# Fitting a nanobody to chloramphenicol phosphotransferase

How does a protein grip a surface that is part greasy helix and part exposed strand? Nonpolar side chains call for a matching shape, while a strand's backbone calls for well-aligned hydrogen bonds. This site on chloramphenicol phosphotransferase from Rhizobium leguminosarum posed both problems to a nanobody. All structures here were predicted, and changes in binding reflect a model's assessment of each interface rather than measurements.

Target: MGVRIVLIGFPGVGKLTIAKELSAMVSAKIVDNHWVNNPILRLLDEDGTAPLPKGIWEFTGPVRQTVLDAITAYAPSANFIFTHAGLEGDERSLRTFQQIAGAAEGCDAVLVPVRLL

Starting nanobody: QVQLVESGGGSVQAGGSLRLSCAASGNTDSIYIMGWFRQGPGKEREGVASIRISDGSTYYTDSVKGRFTISQDNAKNTIYLQMNSLKPEDTAMYFCAGLAVEPFGGFRILLGMYWGRGTQVTVSS

Modelled complex:
């Protein structure tokens, strides 16, 4: 039975630093949210300063789902750590969390959400 | 705050055994996972073994599987690392670490990652 840890916090709160330490502790692989979003966002914005078309976010969810499907197919019992911005009240952040949670439920993995303040 | 104190390090010949202990004090109810890291000469620090306090689930790095065993005594707020069939490659400073969290709704709030000062293990040929 695999563990799916979700580290939630604003940029700059040390999510990746904690992810690396925890990854070593529980023998987990890290899935950084930038690795999922950037293949799409970098098509239009190289440094994060330009406004993005409102519809571009329709494409990041399917990329995330493809990554999650690969985990379910080939490494369902392995441990993973996801990083997530987790903005309160943000519908995209909630959908992202729900997407990760649904994938964990679908392969009987244990979801462990941890917020960094 | 959580304080972690390691003991049990020492020198041993290859093939020997040692048992490390890590005693936790302070806000020990907040500890979710405890475990061991090590750092050998000229190497980066690496995880060795860990245990989730609530249910005893264990994790091991591949190089120690079958040789090292992590265990807990919750009455003493202590974890142990039984190290058997030691090799010169196991020579390192061994650090105890603990991840402390506080439950909040369906989430956990990270309180911190706490570290001991380390205990030296030296395995000679």
């Amino acid at each position: 039975m695999g563990v799916r840890i979700v580290l939630i916090g604003f940029p700059g709160v040390g999510k990746l630093t904690i992810a690396k330490e925890l990854s070593a502790m529980v023998s987990a692989k890290i899935v950084d949210n930038h690795w999922v979003n950037n293949p799409i966002l970098r098509l239009l914005d190289e440094d994060g300063t330009a406004p993005l078309p409102k519809g571009i976010w329709e494409f990041t969810g399917p990329v995330r789902q493809t990554v999650l499907d690969a985990i379910t197919a080939y490494a369902p019992s392995a441990n993973f750590i996801f990083t997530h911005a987790g903005l309160e009240g943000d519908e995209r952040s909630l959908r992202t969390f729900q997407q990760i949670a649904g994938a964990a439920e679908g392969c009987d993995a244990v979801l462990v959400p941890v917020r960094l303040l | 705050q959580v304080q972690l104190v390691e003991s049990g390090g020492g020198s041993v010949q290859a093939g020997g055994s040692l048992r490390l202990s890590c005693a936790a004090s302070g806000n020990t109810d907040s500890i979710y996972i405890m475990g061991w890291f090590r750092q050998g000469p000229g190497k980066e620090r690496e995880g060795v073994a860990s245990i989730r306090i609530s249910d005893g689930s264990t994790y091991y790095t591949d190089s120690v599987k079958g040789r090292f065993t992590i265990s807990q005594d919750n009455a003493k707020n202590t974890i142990y690392l039984q190290m058997n069939s030691l090799k010169p490659e196991d020579t390192a400073m061994y650090f105890c670490a603990g991840l402390a969290v506080e439950p909040f709704g369906g989430f956990r709030i990270l309180l911190g990652m706490y570290w001991g000062r380390g205990t030296q293990v030296t395995v000679s040929s």

Numbering runs sequentially along each chain, without an antibody scheme, and replacements always belong to the binder. At the start, the binder's CDR3 loop paired with the target's backbone at P113 and R115, while its loops and framework surrounded the target helix bearing E21, L22 and M25.

## Y32T, S50A, G98N and F107Y

The binder's Y32 touched target V112, and F107 met target I8, F97 and P113. S50 hydrogen-bonded to the backbone of target M25, a residue G98 grazed. The replacements appeared to impair predicted binding severely, leaving no reliable pose. Alanine lacks serine's hydroxyl, one possible cause among several.

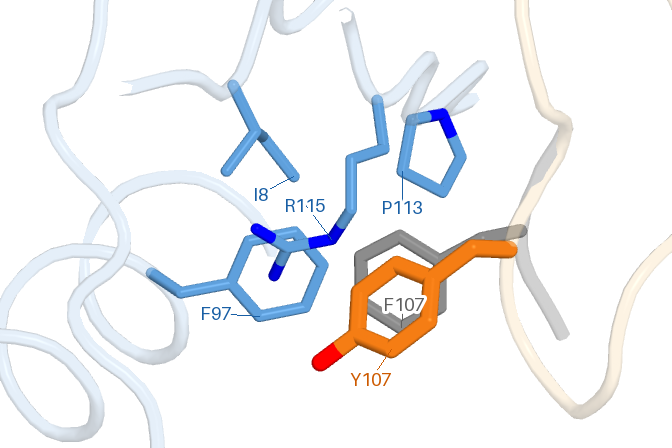
F107Y is shown near target I8, F97, P113 and R115, with the old side chain gray, the new one orange and target residues blue. Each close-up shows one of several predicted models, with close polar atoms joined by dashes; a bond that most other predictions lack is treated as absent in the text.

## L99F, R108Y, I109F and M113F

In CDR3, L99 touched target L22, R108 lay against target V112 and V114, I109 met target R115 and L117, and M113 covered target E21 and M25. Predicted binding improved greatly over the starting design, and these replacements were carried forward.

F99 now also reached target V114, and F113 added target L22. Y108 and F109 kept their predecessors' partners, backbone pairing included. Broad aromatic rings probably covered this nonpolar surface more fully, though no single replacement could claim the gain.

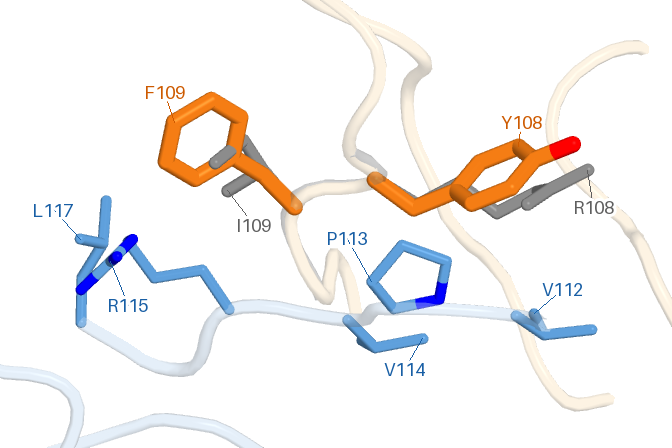
R108Y and I109F are shown beside target V112 through R115 and L117.

## S50V, Y59T and Y108L

The binder's S50 bonded to target M25, Y59 in CDR2 touched target V26 and N79, and Y108 rested on target V112 and V114. With these replacements, predicted binding weakened sharply, and the model could not place the nanobody confidently. Losing a hydrogen bond and two rings may have removed too much support.

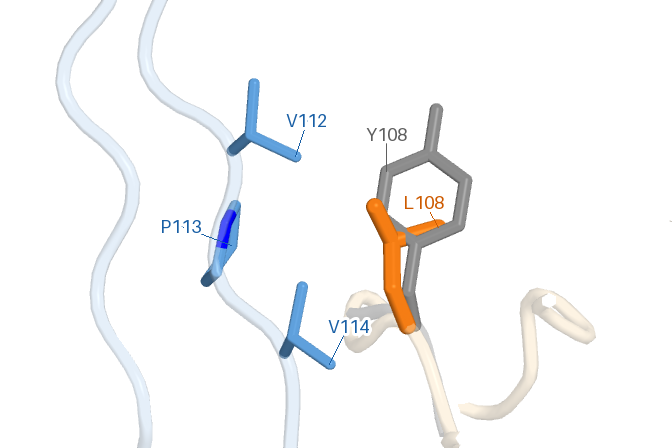
Y108L is overlaid on the earlier pose, near target V112, P113 and V114.

## Y32I, S50F, G106A and F107W

The binder's Y32 contacted target V112 and S50 held target M25. G106 brushed target P113, which F107 touched along with target I8 and F97. This set appeared to damage predicted binding badly, and no dependable pose emerged. Phenylalanine could not reproduce the serine's hydrogen bond and may have crowded the helix.

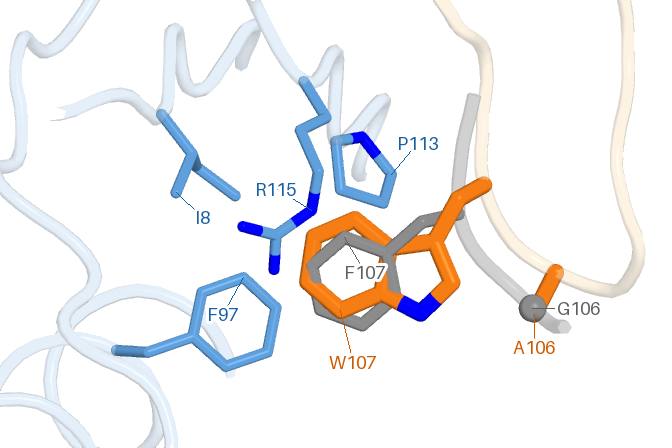
F107W and G106A are shown with target I8, F97, P113 and R115.

## F107E, Y108L, L110E and F113H

The binder's F107, Y108 and L110 followed the target's strand, with L110 reaching target I18 and L116, while F113 covered target E21, L22 and M25. Computed binding deteriorated steeply versus the best design so far, and the pose became uncertain. Burying glutamates against nonpolar residues would probably be costly.

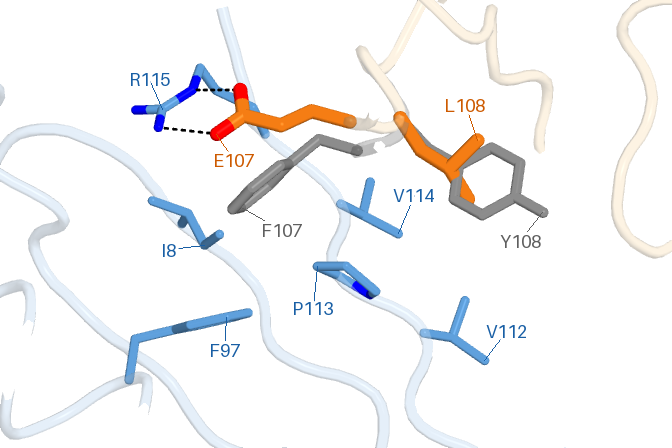
Y108L and F107E are shown near target I8, F97 and V112 through R115.

## G35R, F109L, L110F and F113Y

G35 in CDR1 skimmed target M25, and F109 touched target R115 and L117. The binder's L110 and F113 met the helix at target I18 and L22, respectively. With these replacements, modelled binding fell heavily and no convincing pose remained. Added bulk, especially arginine in place of glycine, may have obstructed the helix.

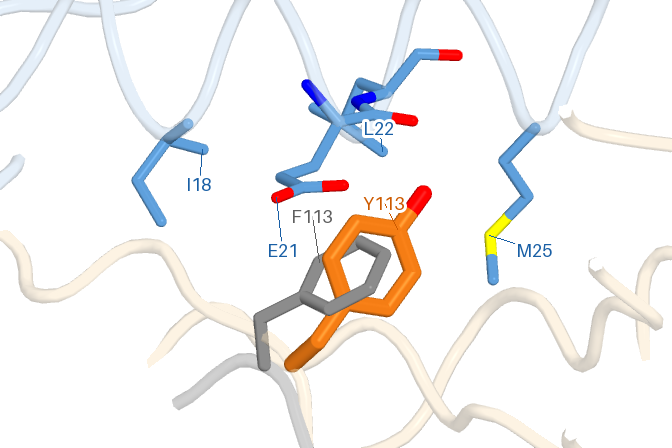
F113Y is laid onto the earlier pose beside target I18, E21, L22 and M25.

## Y59V, F107I and F109L

The binder's Y59 touched target V26 and N79, F107 met target I8, F97 and P113, and F109 lay on target R115 and L117. These smaller side chains appeared to improve predicted binding, giving a new best design so far.

V59 retained only target V26 and I107 only target P113, while L109 kept the same partners. These thinner contacts did not explain the gain.

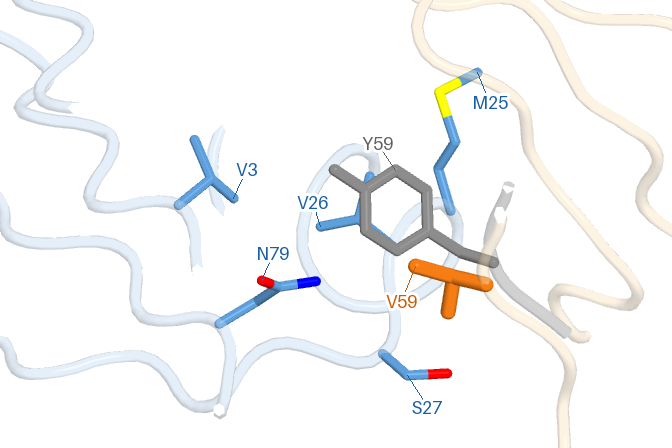
Y59V is shown among target V3, M25, V26, S27 and N79.

## L109I, L110M and F113L

The binder's L109 touched target R115 and L117, L110 met target I18 and L116, and F113 spanned target E21, L22 and M25. Predicted binding dropped far below that of the best design so far.

I109 and M110 preserved their positions' contacts, but L113 no longer reached target L22. Since every replacement was nonpolar, shape probably mattered as well as greasiness.

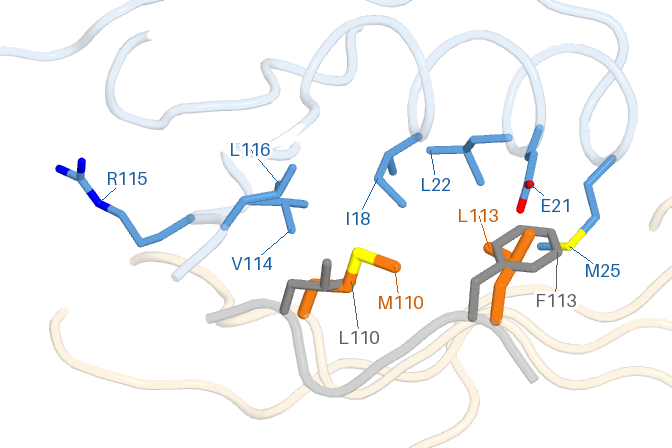
L110M and F113L are shown with target I18, E21, L22, M25 and V114 through L116.

## S50V, G98K, L110F and F113Q

The binder's S50, G98 and F113 bordered target M25, and L110 touched target I18 and L116. With these replacements, predicted binding weakened drastically, without a trustworthy pose. Lysine and glutamine brought polar groups toward a greasy patch, which may have compounded the loss of serine's hydroxyl.

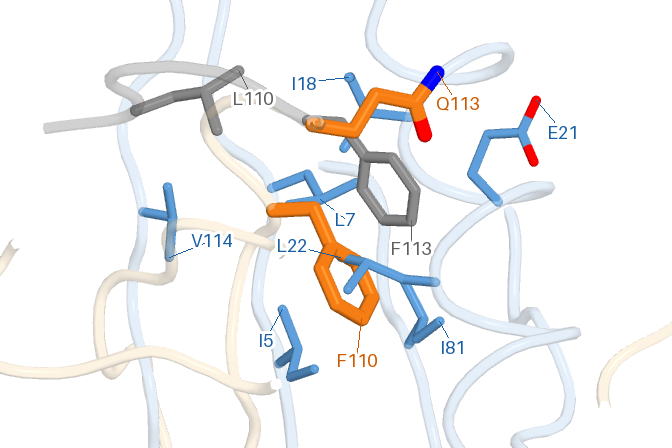
L110F and F113Q are superimposed on the earlier pose, near target I18, E21, L22 and V114.

## R52V, V59L, I107M and F113Y

R52 in CDR2 grazed target V3 and V110. The binder's V59 touched target V26, I107 met target P113, and F113 covered the helix. The replacements appeared to impair modelled binding greatly.

V52 had no steady partner, L59 added target S27, and M107 stayed on target P113. Y113 only brushed target E21, and the binder's Y32 and F99 lost target V112 and V114, respectively. Tyrosine's hydroxyl may have suited the nonpolar helix face poorly.

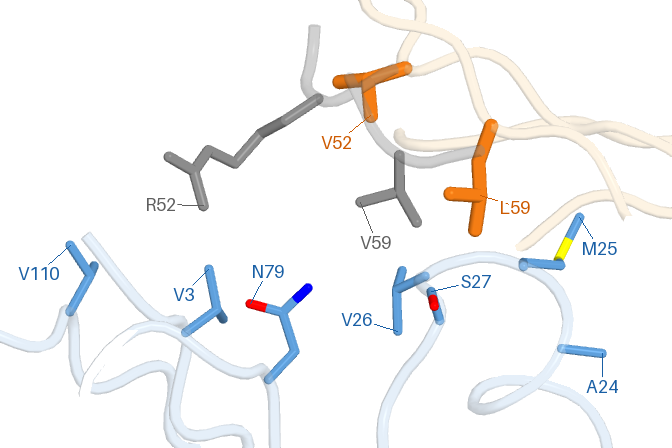
V59L and R52V are shown near target V3, V26, S27, N79 and V110.

## D29R, F99L and Y108R

D29 in CDR1 had no steady target contact. The binder's F99 bridged target L22 and V114, and Y108 covered target V112 and V114. Computed binding deteriorated sharply, and the placement became unreliable. Restoring the original leucine and arginine may have thinned the packing around target V114, though D29R could also have contributed.

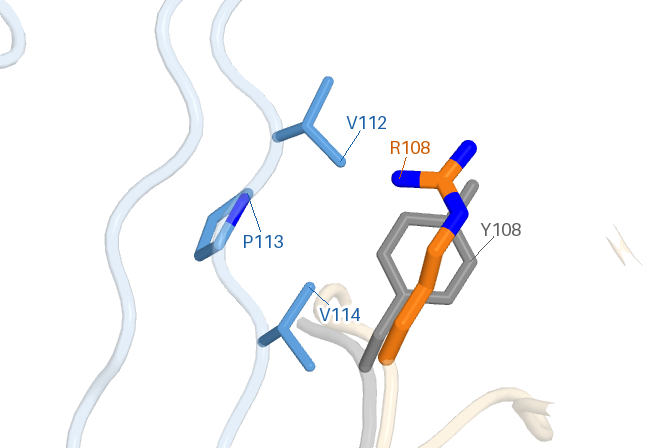
Y108R is shown beside target V112, P113 and V114.

## V59Y, F99L and I107F

The binder's V59 touched target V26, F99 met target L22 and V114, and I107 rested on target P113. With the original residues restored, predicted binding weakened.

Y59 added target S27 and F107 regained target I8 and F97, but both L99 and the binder's V101 lost target V114. The extra peripheral contacts may not have made up for that loss.

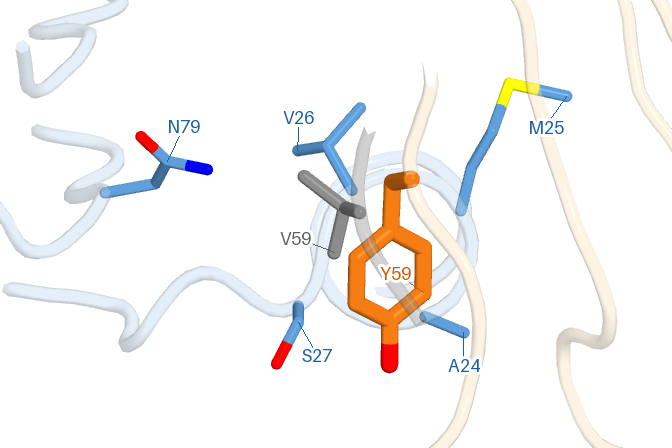
V59Y is shown with target A24 through S27 and N79.

## Y32W, S50T, Y108F and L109F

The binder's Y32 and Y108 shared target V112, S50 bonded to target M25, and L109 met target R115 and L117. These fairly conservative replacements appeared to harm predicted binding severely, yielding no confident placement. Threonine keeps a hydroxyl, but its extra methyl may not have fitted at position 50. The other replacements left the cause open.

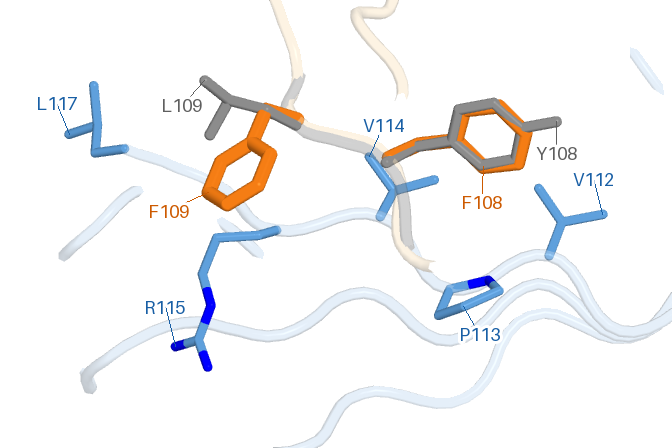
Y108F and L109F are shown along target V112 through R115 and L117.

## I33W, G98L, I107W and F113I

I33 in CDR1 touched target M25 and V26, the binder's G98 and F113 also adjoined target M25, and I107 met target P113. Predicted binding fell well below that of the best design so far.

W33 added target V3, W107 reached target I8 and F97, and L98 still only skimmed target M25. I113 gained target I18 but lost target M25. The wider reach may have come at the expense of a snug fit around that methionine.

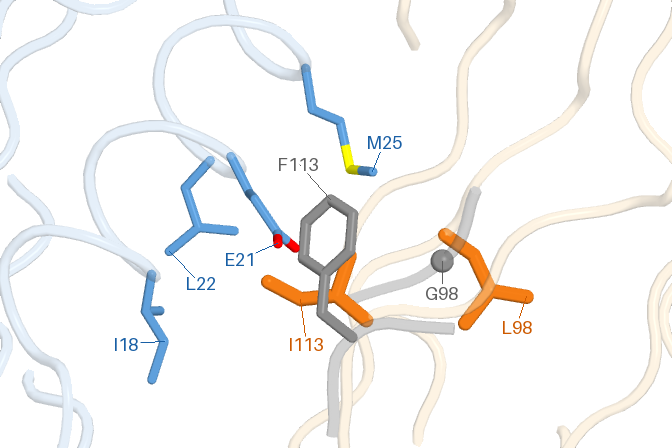
F113I and G98L are shown against target I18, E21, L22 and M25.

## Y32V, R52V and V101M

The binder's Y32 touched target V112, R52 grazed target V3 and V110, and V101 in CDR3 met target V114. With these replacements, predicted binding held about steady, and they were not kept.

V32 and V52 had no lasting partners, and M101 only brushed target V112 and V114, suggesting that these positions were secondary. The binder's F99 also lost target V114, while F113 traded target L22 for I18, so neither lost contact seemed indispensable.

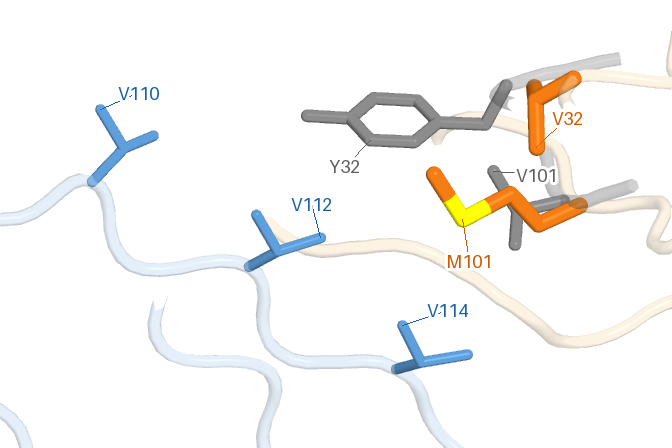
V101M and Y32V are shown near target V110, V112 and V114.

## Y32F, I33K, G98F and F113H

The binder's Y32 touched target V112, while I33, G98 and F113 gathered around target M25. This combination appeared to impair predicted binding heavily and produced no reliable pose. Charge, bulk and polarity all arrived beside the methionine, and any could have disturbed its packing.

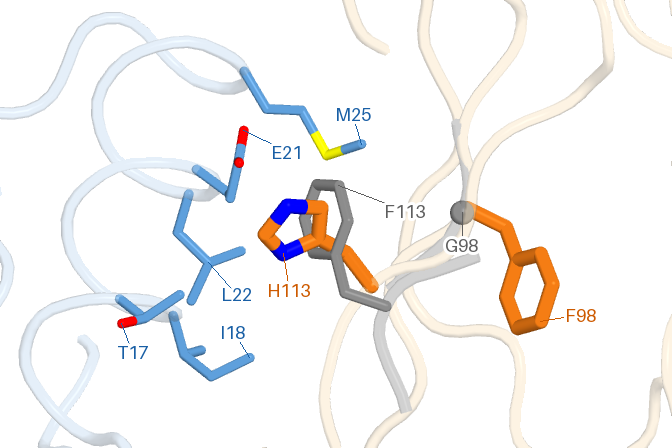
F113H and G98F are overlaid on the earlier pose, near target I18, E21, L22 and M25.

## R52H, F99T and F113Y

The binder's R52 lightly touched target V3 and V110, while F99 and F113 shared target L22. Modelled binding deteriorated greatly, leaving the pose unresolved. A small polar threonine and an added hydroxyl probably made a poorer cover for that leucine.

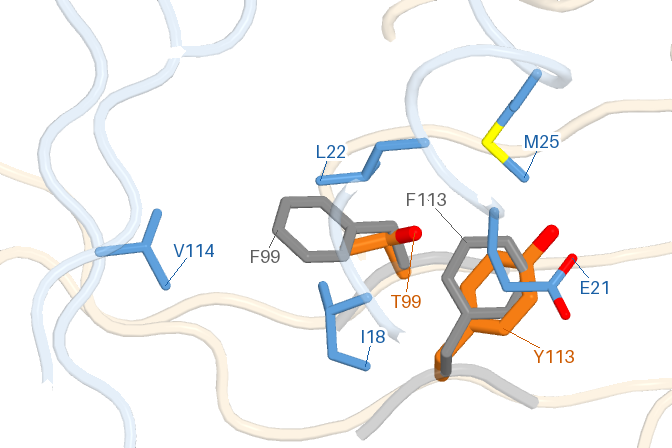
F113Y and F99T are laid onto the earlier pose beside target E21, L22, M25 and V114.

## S50I, Y108V, L109I and F113S

The binder's S50 and F113 held the helix at target M25, while Y108 and L109 lined the target's strand. With these replacements, predicted binding weakened sharply, and no credible pose was found. Support was probably lost on both helix and strand.

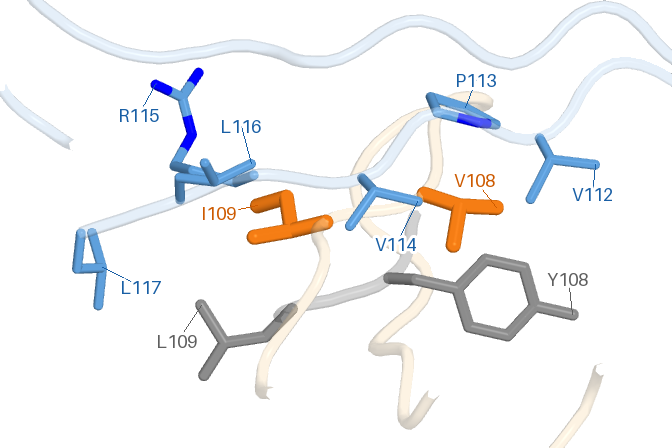
Y108V and L109I are superimposed on the earlier pose along target V112 through L117.

## What this target wants from a binder

The best design overall carried Y59V, L99F, F107I, R108Y, I109L and M113F. It had a confidently modelled interface and far better predicted binding than the start.

Final nanobody: QVQLVESGGGSVQAGGSLRLSCAASGNTDSIYIMGWFRQGPGKEREGVASIRISDGSTVYTDSVKGRFTISQDNAKNTIYLQMNSLKPEDTAMYFCAGFAVEPFGGIYLLLGFYWGRGTQVTVSS

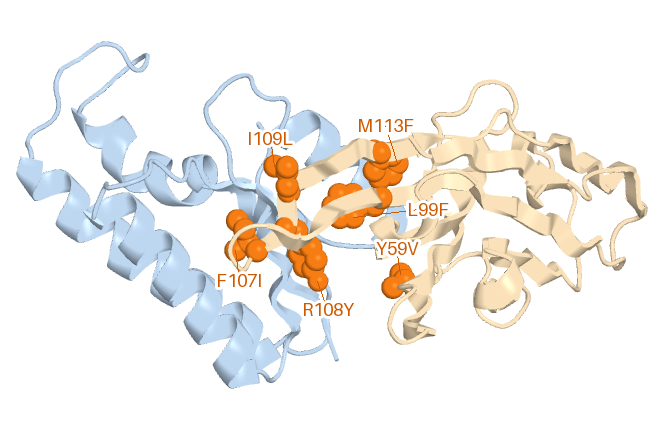
The whole final complex shows the target in pale blue and the binder in pale orange, with side chains that differ from the start as orange spheres.

Along the target's strand, the predictions favor backbone pairing from binder positions 108 and 110, with tyrosine at 108 over target V112 and V114 and leucine at 110 against target I18 and L116. On the helix, they favor phenylalanines at binder positions 99 and 113 and a small hydrogen-bonding serine at 50. The binder's I33 and F37 completed the packing around target M25, and its R45 formed a salt bridge with target E21.

Medium-sized aliphatic residues sufficed at binder positions 59, 107 and 109, while 32, 52 and 101 looked more tolerant. The predictions argue against enlarging the binder's G35 or G98, replacing its S50 or F113, or putting charge against the nonpolar patch. Because replacements always came in groups, these preferences remain inferences about individual positions.